# Side-chain requirements for a minibinder against PTS sugar transporter subunit IIB

The binding site on PTS sugar transporter subunit IIB posed a problem of mixed chemistry. Flexible, nonpolar methionines lay beside glycines, which leave the polar backbone accessible, and among side chains that form hydrogen bonds. A partner for such a surface has to cover nonpolar atoms without stranding polar groups away from water.

Target sequence: MKKIFLCCAAGMSTSMVMNKMKQAAAAQGIAVDIIAVSMDDFERTLPNYDCCLLGPQIKYKFEEFNKKAAAVGKRVAVIDSMDYGMMRGDKILAAALALLDEPSLNK

Starting minibinder, 69 residues: GFIERIIRALKVDLKIYRDMAKETNPSNRSMIAYFKDMAKMMAHMIDVFEHGRDDFTPADKSFLRLALQ

Backbone model:
Amino acid sequence: MKKIFLCCAAGMSTSMVMNKMKQAAAAQGIAVDIIAVSMDDFERTLPNYDCCLLGPQIKYKFEEFNKKAAAVGKRVAVIDSMDYGMMRGDKILAAALALLDEPSLNK
Amino acid sequence: GFIERIIRALKVDLKIYRDMAKETNPSNRSMIAYFKDMAKMMAHMIDVFEHGRDDFTPADKSFLRLALQ
Repeated sequence: MKKIFLCCAAGMSTSMVMNKMKQAAAAQGIAVDIIAVSMDDFERTLPNYDCCLLGPQIKYKFEEFNKKAAAVGKRVAVIDSMDYGMMRGDKILAAALALLDEPSLNK
Repeated sequence: GFIERIIRALKVDLKIYRDMAKETNPSNRSMIAYFKDMAKMMAHMIDVFEHGRDDFTPADKSFLRLALQ
């Protein structure tokens, strides 16, 4: 099962994006665990998940969060602003799955 | 409370959609219209919640149902 967490500012749209991603995964027969958390929960969530997607509103956190994730062999990406605004759950899910296909930095 | 947290979250979304409407290439009129319509929906829900009303539109209800699921 793929475990993805969204890290965003606390808006209702974060929940919508998460639910659209779940709908896309179900339509594709892909088993996923997707949750949405605040910036303050990034570090405590990271050990239990495979990758992190950042909402575009907090893209300024990318350097910090990616460095922390890379230290444990995990990847972070910023969600494309247009995909986020349009709630393109299938495209956002595809981006997360592509991260999981990249080689680990830790060996 | 719960209602105050919903209002704050909707205000975050309102800003997002207003900013996206401003930042979208002016030639992409349909996308700008979409973001403006989303901002209108957020503003309307905020107004309904802030005044203790219950005149949510069908679009408001669909959004809230999925977002609070």

All structures and changes in binding described here were computed predictions rather than measurements. Each candidate was made from the running best, initially the starting design, and compared with it. Edits always refer to the binder.

## Helix 1 and the target's exposed backbone

The first candidate, V12I+M20V, altered binder Val12, which lay against target Gly11, and binder Met20, which touched target Ser81 and Gly85. The pair made predicted binding weaker. No reliable bound arrangement emerged, and this candidate alone could not show which edit was responsible.

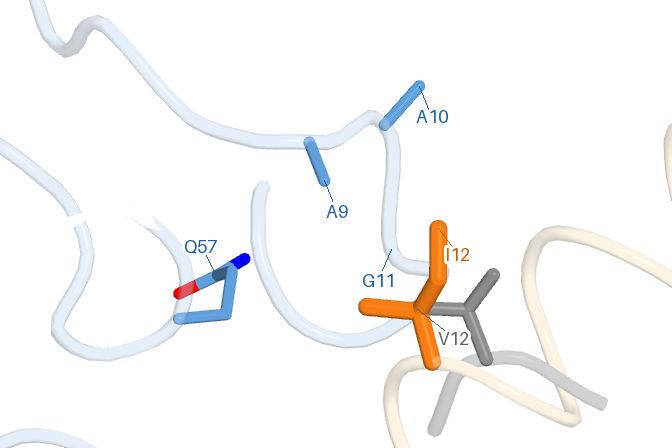
V12I near target Ala9, Ala10, Gly11 and Gln57, with the old side chain in gray, the new one in orange and target residues in blue. In every panel, a dashed line is a polar contact in that particular model; some don't hold up in repeat predictions, and the text doesn't count them.

D13W replaced an aspartate that sat against target Gly11, Met12 and Ser13, hydrogen-bonding to the backbone of the latter two and to the serine side chain. Swapped into the running best, it impaired modelled binding. The binder's placement became uncertain, plausibly because a bulky indole cannot accept hydrogen bonds as a compact carboxylate does.

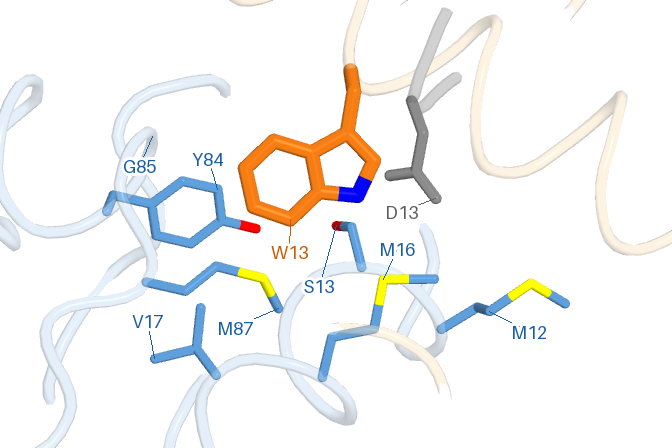
D13W with target Met12, Ser13, Met16 and Tyr84.

V12I was then made alone, at the valine beside target Gly11. The binder bearing it was predicted to stick about as well as the running best. Isoleucine reached target Ala9 as well as Gly11 without evident benefit, and was not kept. Its neutrality pointed to M20V as the likelier cause of the earlier loss.

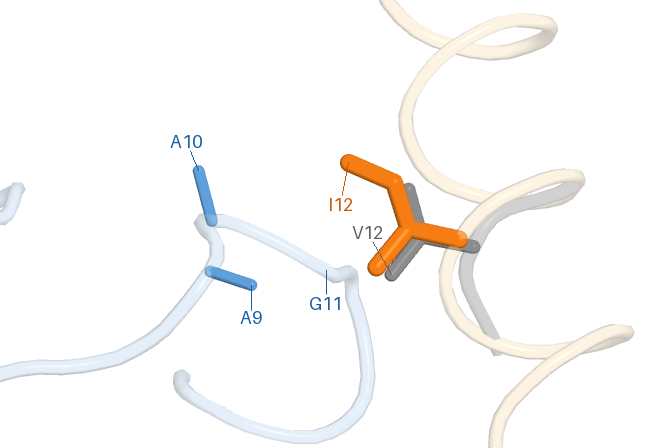
V12I beside target Ala9, Ala10 and Gly11.

Y17E removed a tyrosine that rested on target Gly85 and hydrogen-bonded to its backbone. The variant's computed affinity probably sank below that of the running best. No dependable complex was obtained. Glutamate presumably failed to substitute because it has neither a flat ring nor a hydroxyl to donate a hydrogen bond.

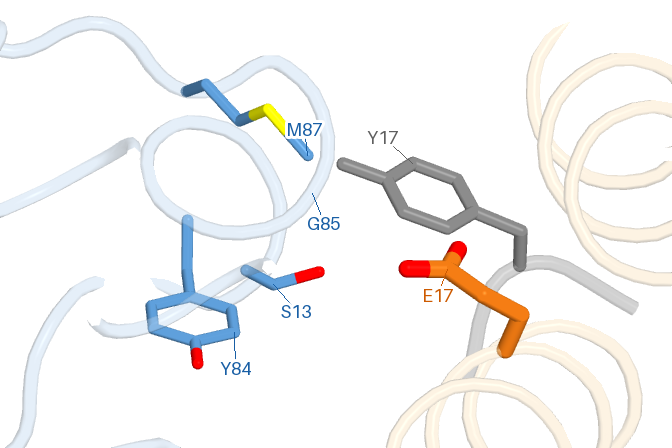
Y17E with target Ser13, Tyr84, Gly85 and Met87.

V12M+I16L changed the binder residues touching target Gly11 and Gln57, respectively. Per the model, the pair probably left recognition intact. The methionine shifted to target Ala10, while the leucine kept target Gln57 and added Tyr84. Both positions seemed tolerant of other aliphatic side chains, and the starting design remained the running best.

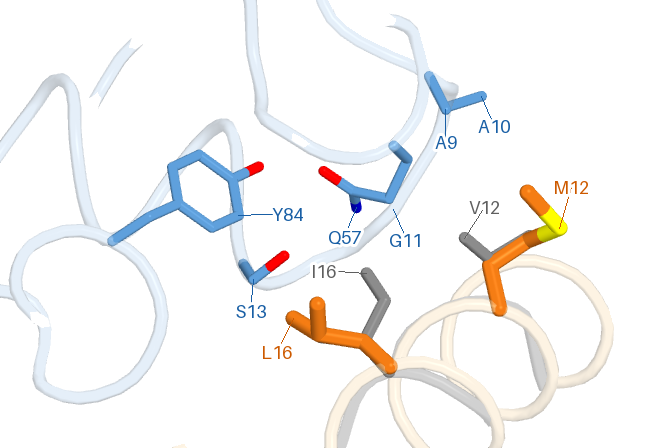
V12M+I16L near target Ala10, Gly11, Gln57 and Tyr84.

## Helices 2 and 3 and the target's methionines

M42F altered a helix 2 methionine that had no persistent contact with the target. The edit made predicted binding stronger and was carried forward. Phenylalanine likewise made no lasting contact, but binder Tyr34 gained a hydrogen bond to the backbone of target Gly85. The ring may have adjusted packing within the binder, an indirect effect that the contacts could not establish.

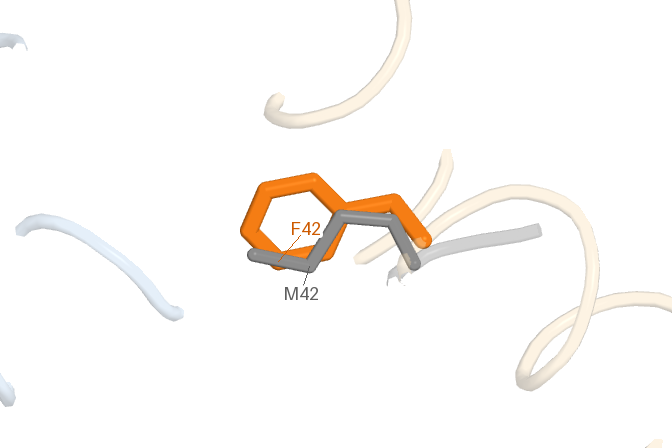
M42F, with no target residue close enough to be drawn.

F35E exchanged a ring lying against target Met82 and Gly85 for a carboxylate. Introduced into the new running best, it severely impaired modelled binding. Glutamate only grazed target Met82, suggesting that the edit had both removed nonpolar packing and brought a charge to a patch poorly suited to it.

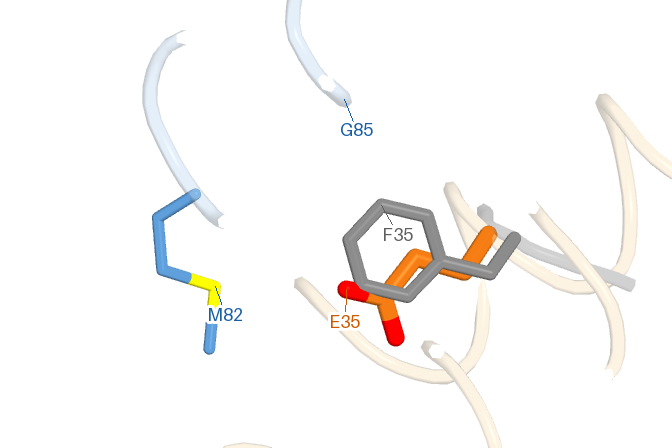
F35E beside target Met82 and Gly85.

In helix 3, A67L enlarged an alanine that lightly brushed target Met12, Ser15, Met16 and Asn19. The resulting binder was predicted to hold the target far less well than the running best. It could not be placed with confidence. The alanine's light contacts may have reflected a confined space that leucine overfilled.

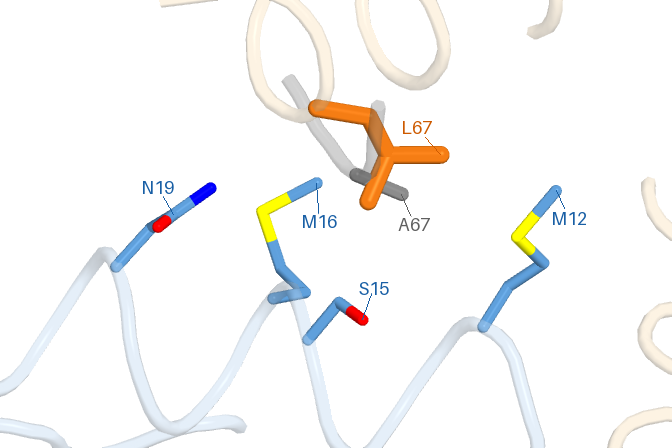
A67L among target Met12, Ser15, Met16 and Asn19.

F35W+L66F enlarged binder Phe35, which covered target Met82 and Gly85, and binder Leu66, which touched target Met16 and made a backbone hydrogen bond with Asn19. Expected affinity probably fell far below that of the running best. No well-defined complex remained. Crowding was a plausible cause, although it could not be assigned to either edit.

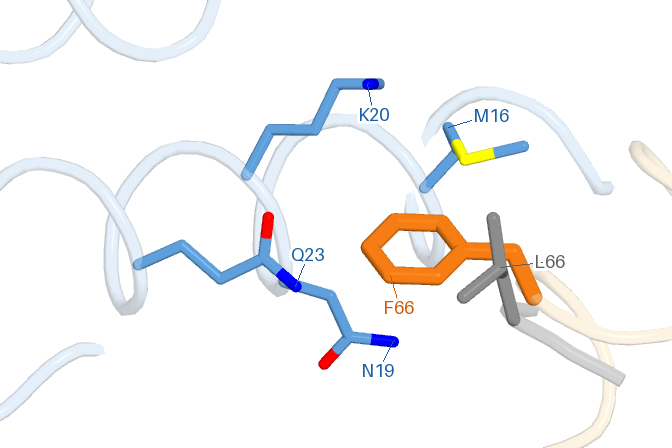
L66F near target Met16, Asn19, Lys20 and Gln23.

L64H replaced a leucine that leaned on target Met12 in the running best. According to the model, it probably caused a large loss of recognition. The bound geometry was left unresolved, but a polar imidazole would be a poor substitute for leucine against methionine, and it might also have disturbed the packing of helix 3.

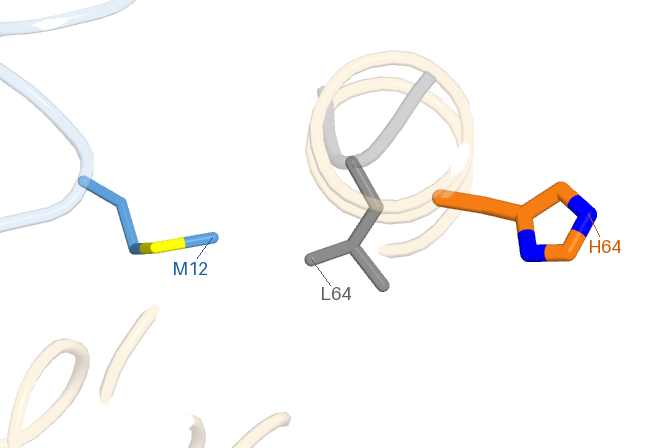
L64H beside target Met12.

## The flanks near target Gln57 and Lys20

I16F placed an aromatic ring at a helix 1 position where isoleucine touched only target Gln57. It made computed binding stronger and joined M42F in the running best. Phenylalanine spanned target Pro56, Gln57, Tyr84 and Gly85, while binder Met20 moved from target Gly85 to Met82. The broad ring apparently covered a surface that isoleucine and leucine reached only in part.

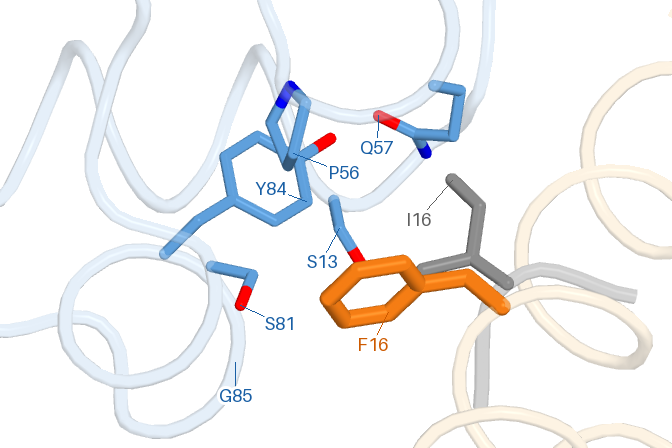
I16F with target Pro56, Gln57, Tyr84 and Gly85.

M31S+L66E changed binder Met31, which lay against target Met82 and Met86, and binder Leu66, which met target Met16 and Asn19. Swapped into the running best, the pair boosted predicted binding and was retained. Serine scarcely reached the two methionines. Glutamate preserved the leucine's contacts and added a salt bridge with target Lys20 and a hydrogen bond to Gln23. Binder Phe35 and Ala67 also settled against target Met86 and Met16, respectively. The new polar contacts offered the likeliest explanation, but neither edit was tested alone.

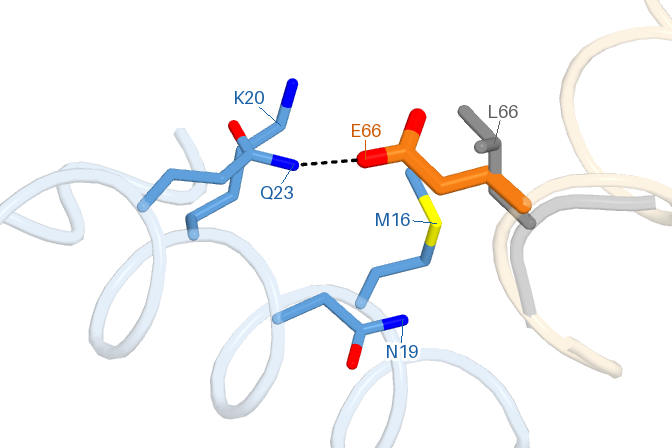
L66E with target Met16, Asn19, Lys20 and Gln23.

## Contacts around target Met82 and Gly11

M20S shortened the binder methionine that now rested on target Ser81 and Met82. The binder bearing it was predicted to stick far worse than the running best. No trustworthy placement was found. Together with the candidate containing M20V, this suggested that the position needed a long nonpolar side chain to reach the target.

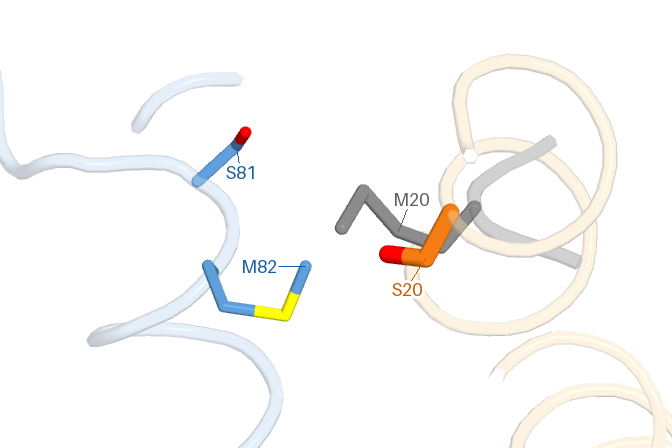
M20S, laid onto the earlier design's pose, near target Ser81 and Met82.

D13V+T24Y replaced the aspartate hydrogen-bonded to target Met12 and Ser13, along with a loop threonine that skimmed target Met82. The variant's modelled affinity probably dropped far below that of the running best. Valine touched only target Ser13, without the hydrogen bonds, and tyrosine found no steady partner. Binder Ala9 and Val12 both lost target Gly11, the latter also trading target Ala9 for Ala10. Loss of the carboxylate was the likelier cause, given D13W, although T24Y may have contributed.

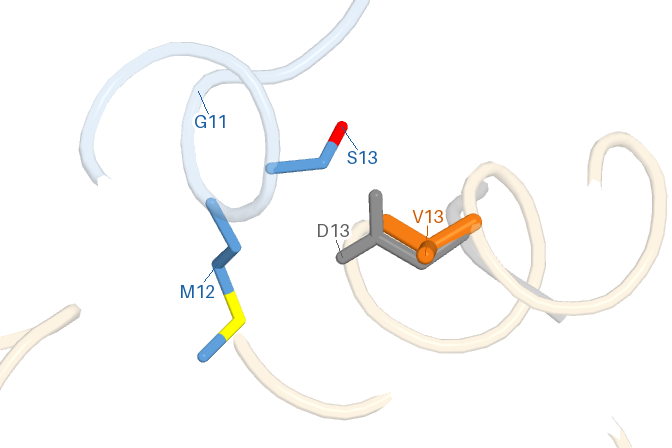
D13V beside target Gly11, Met12 and Ser13.

A9F+F63E altered binder Ala9, which touched target Gly11 and Met12, and binder Phe63, which covered target Met12 and Met16. Per the model, the pair probably impaired recognition severely. The new phenylalanine added target Ala10, but the glutamate made no sustained contact, and binder Glu66 lost its hold on target Met16 and Asn19. Removing the ring from the methionines may have shifted helix 3, though added bulk at binder position 9 could also have been responsible.

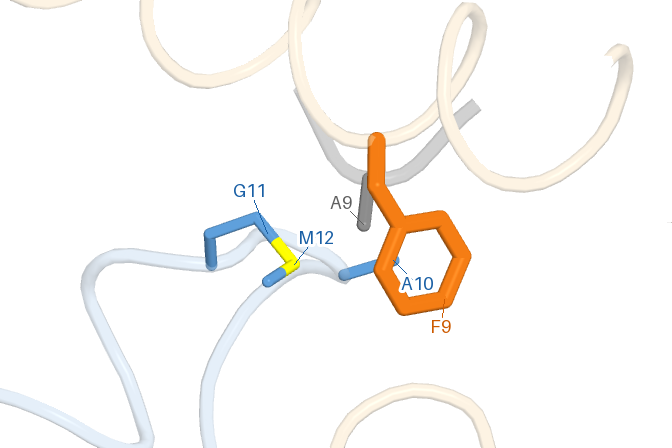
A9F beside target Ala10, Gly11 and Met12.

## Packing around target Gly85 and Met12

Y34L+L64W changed binder Tyr34, which touched target Met86 and hydrogen-bonded to the Gly85 backbone, and binder Leu64, by then only grazing target Met12. The pair made predicted binding much weaker. Leucine kept the Met86 contact but lost the hydrogen bond. Tryptophan lay against target Met12, while binder Leu68 lost that contact and binder Glu66 lost its bond to target Gln23. The missing hydroxyl, displacement by the indole, or both could have accounted for the decline.

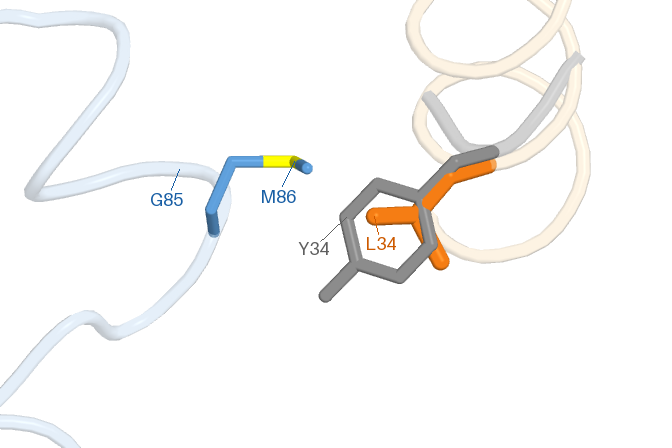
Y34L beside target Gly85 and Met86.

A67Y replaced the alanine now seated against target Met16. Placed in the running best, it impaired computed binding. Tyrosine lay on target Met12 instead, and binder Phe63 and Leu64 gained contacts with target Met87 and Met12, respectively. Binder Glu66, however, lost its links to target Lys20 and Gln23, and exchanged its backbone hydrogen bond with Asn19 for a side-chain one. As with A67L, extra bulk seemed to interfere with the seating of helix 3.

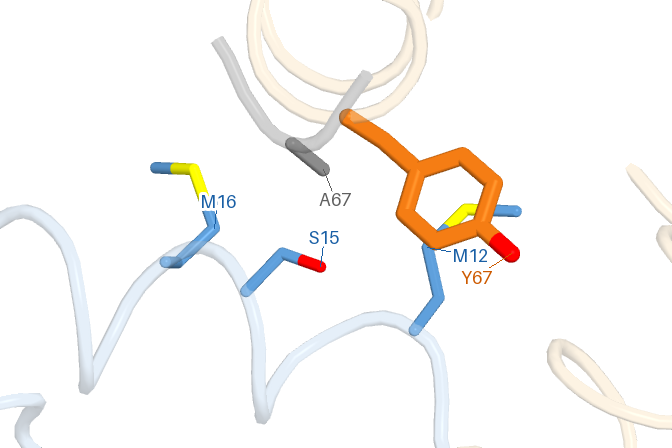
A67Y near target Met12, Ser15 and Met16.

F16I restored isoleucine in place of the ring spanning target Pro56, Gln57, Tyr84 and Gly85. This binder was expected to stick less well than the running best. Isoleucine retained only target Gln57, and although binder Met20 regained target Gly85, binder Tyr34 lost its hydrogen bond there. The reversal supported the inference that the ring's broad coverage mattered, even with M31S+L66E present.

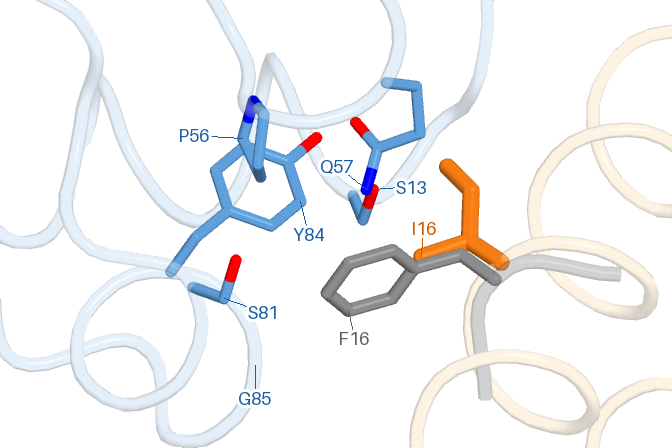
F16I with target Pro56, Gln57, Tyr84 and Gly85.

## The interface as a whole

The best design overall carried I16F+M31S+M42F+L66E. It was predicted to bind far better than the starting design, and its interface was modelled with confidence.

Final sequence: GFIERIIRALKVDLKFYRDMAKETNPSNRSSIAYFKDMAKMFAHMIDVFEHGRDDFTPADKSFLREALQ

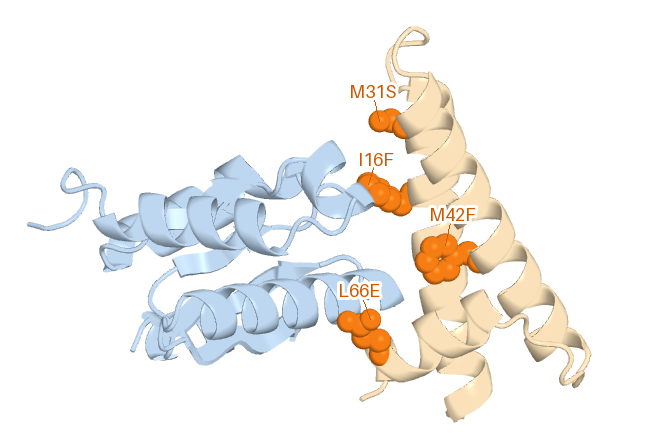
The final complex, with the target in pale blue, the binder in pale orange and side chains that differ from the start as orange spheres.

The predictions favored a binder that paired with the target's exposed backbone while covering its methionines. Binder Asp13 supplied a compact carboxylate for target Met12 and Ser13, and binder Tyr17 and Tyr34 hydrogen-bonded to target Gly85. Nonpolar coverage was best served by an aromatic ring at binder position 16, a long methionine at 20 and phenylalanine at 35. Binder Phe63 against target Met12 and Met16, and binder Glu66 facing target Lys20 and Gln23, also appeared favorable, although their support, like that for Tyr34, came from paired edits. Within the binder, phenylalanine was preferred at position 42 and leucine at 64, while position 12 tolerated other aliphatic residues.

The predictions disfavored removing the binder's hydrogen bonds to the target backbone, shortening its Met20, enlarging its Ala67, or replacing its Phe35 or Leu64 with a charged or polar residue. Added contact was not sufficient in itself: larger side chains were best avoided wherever they cost their neighbors hydrogen bonds or the salt bridge.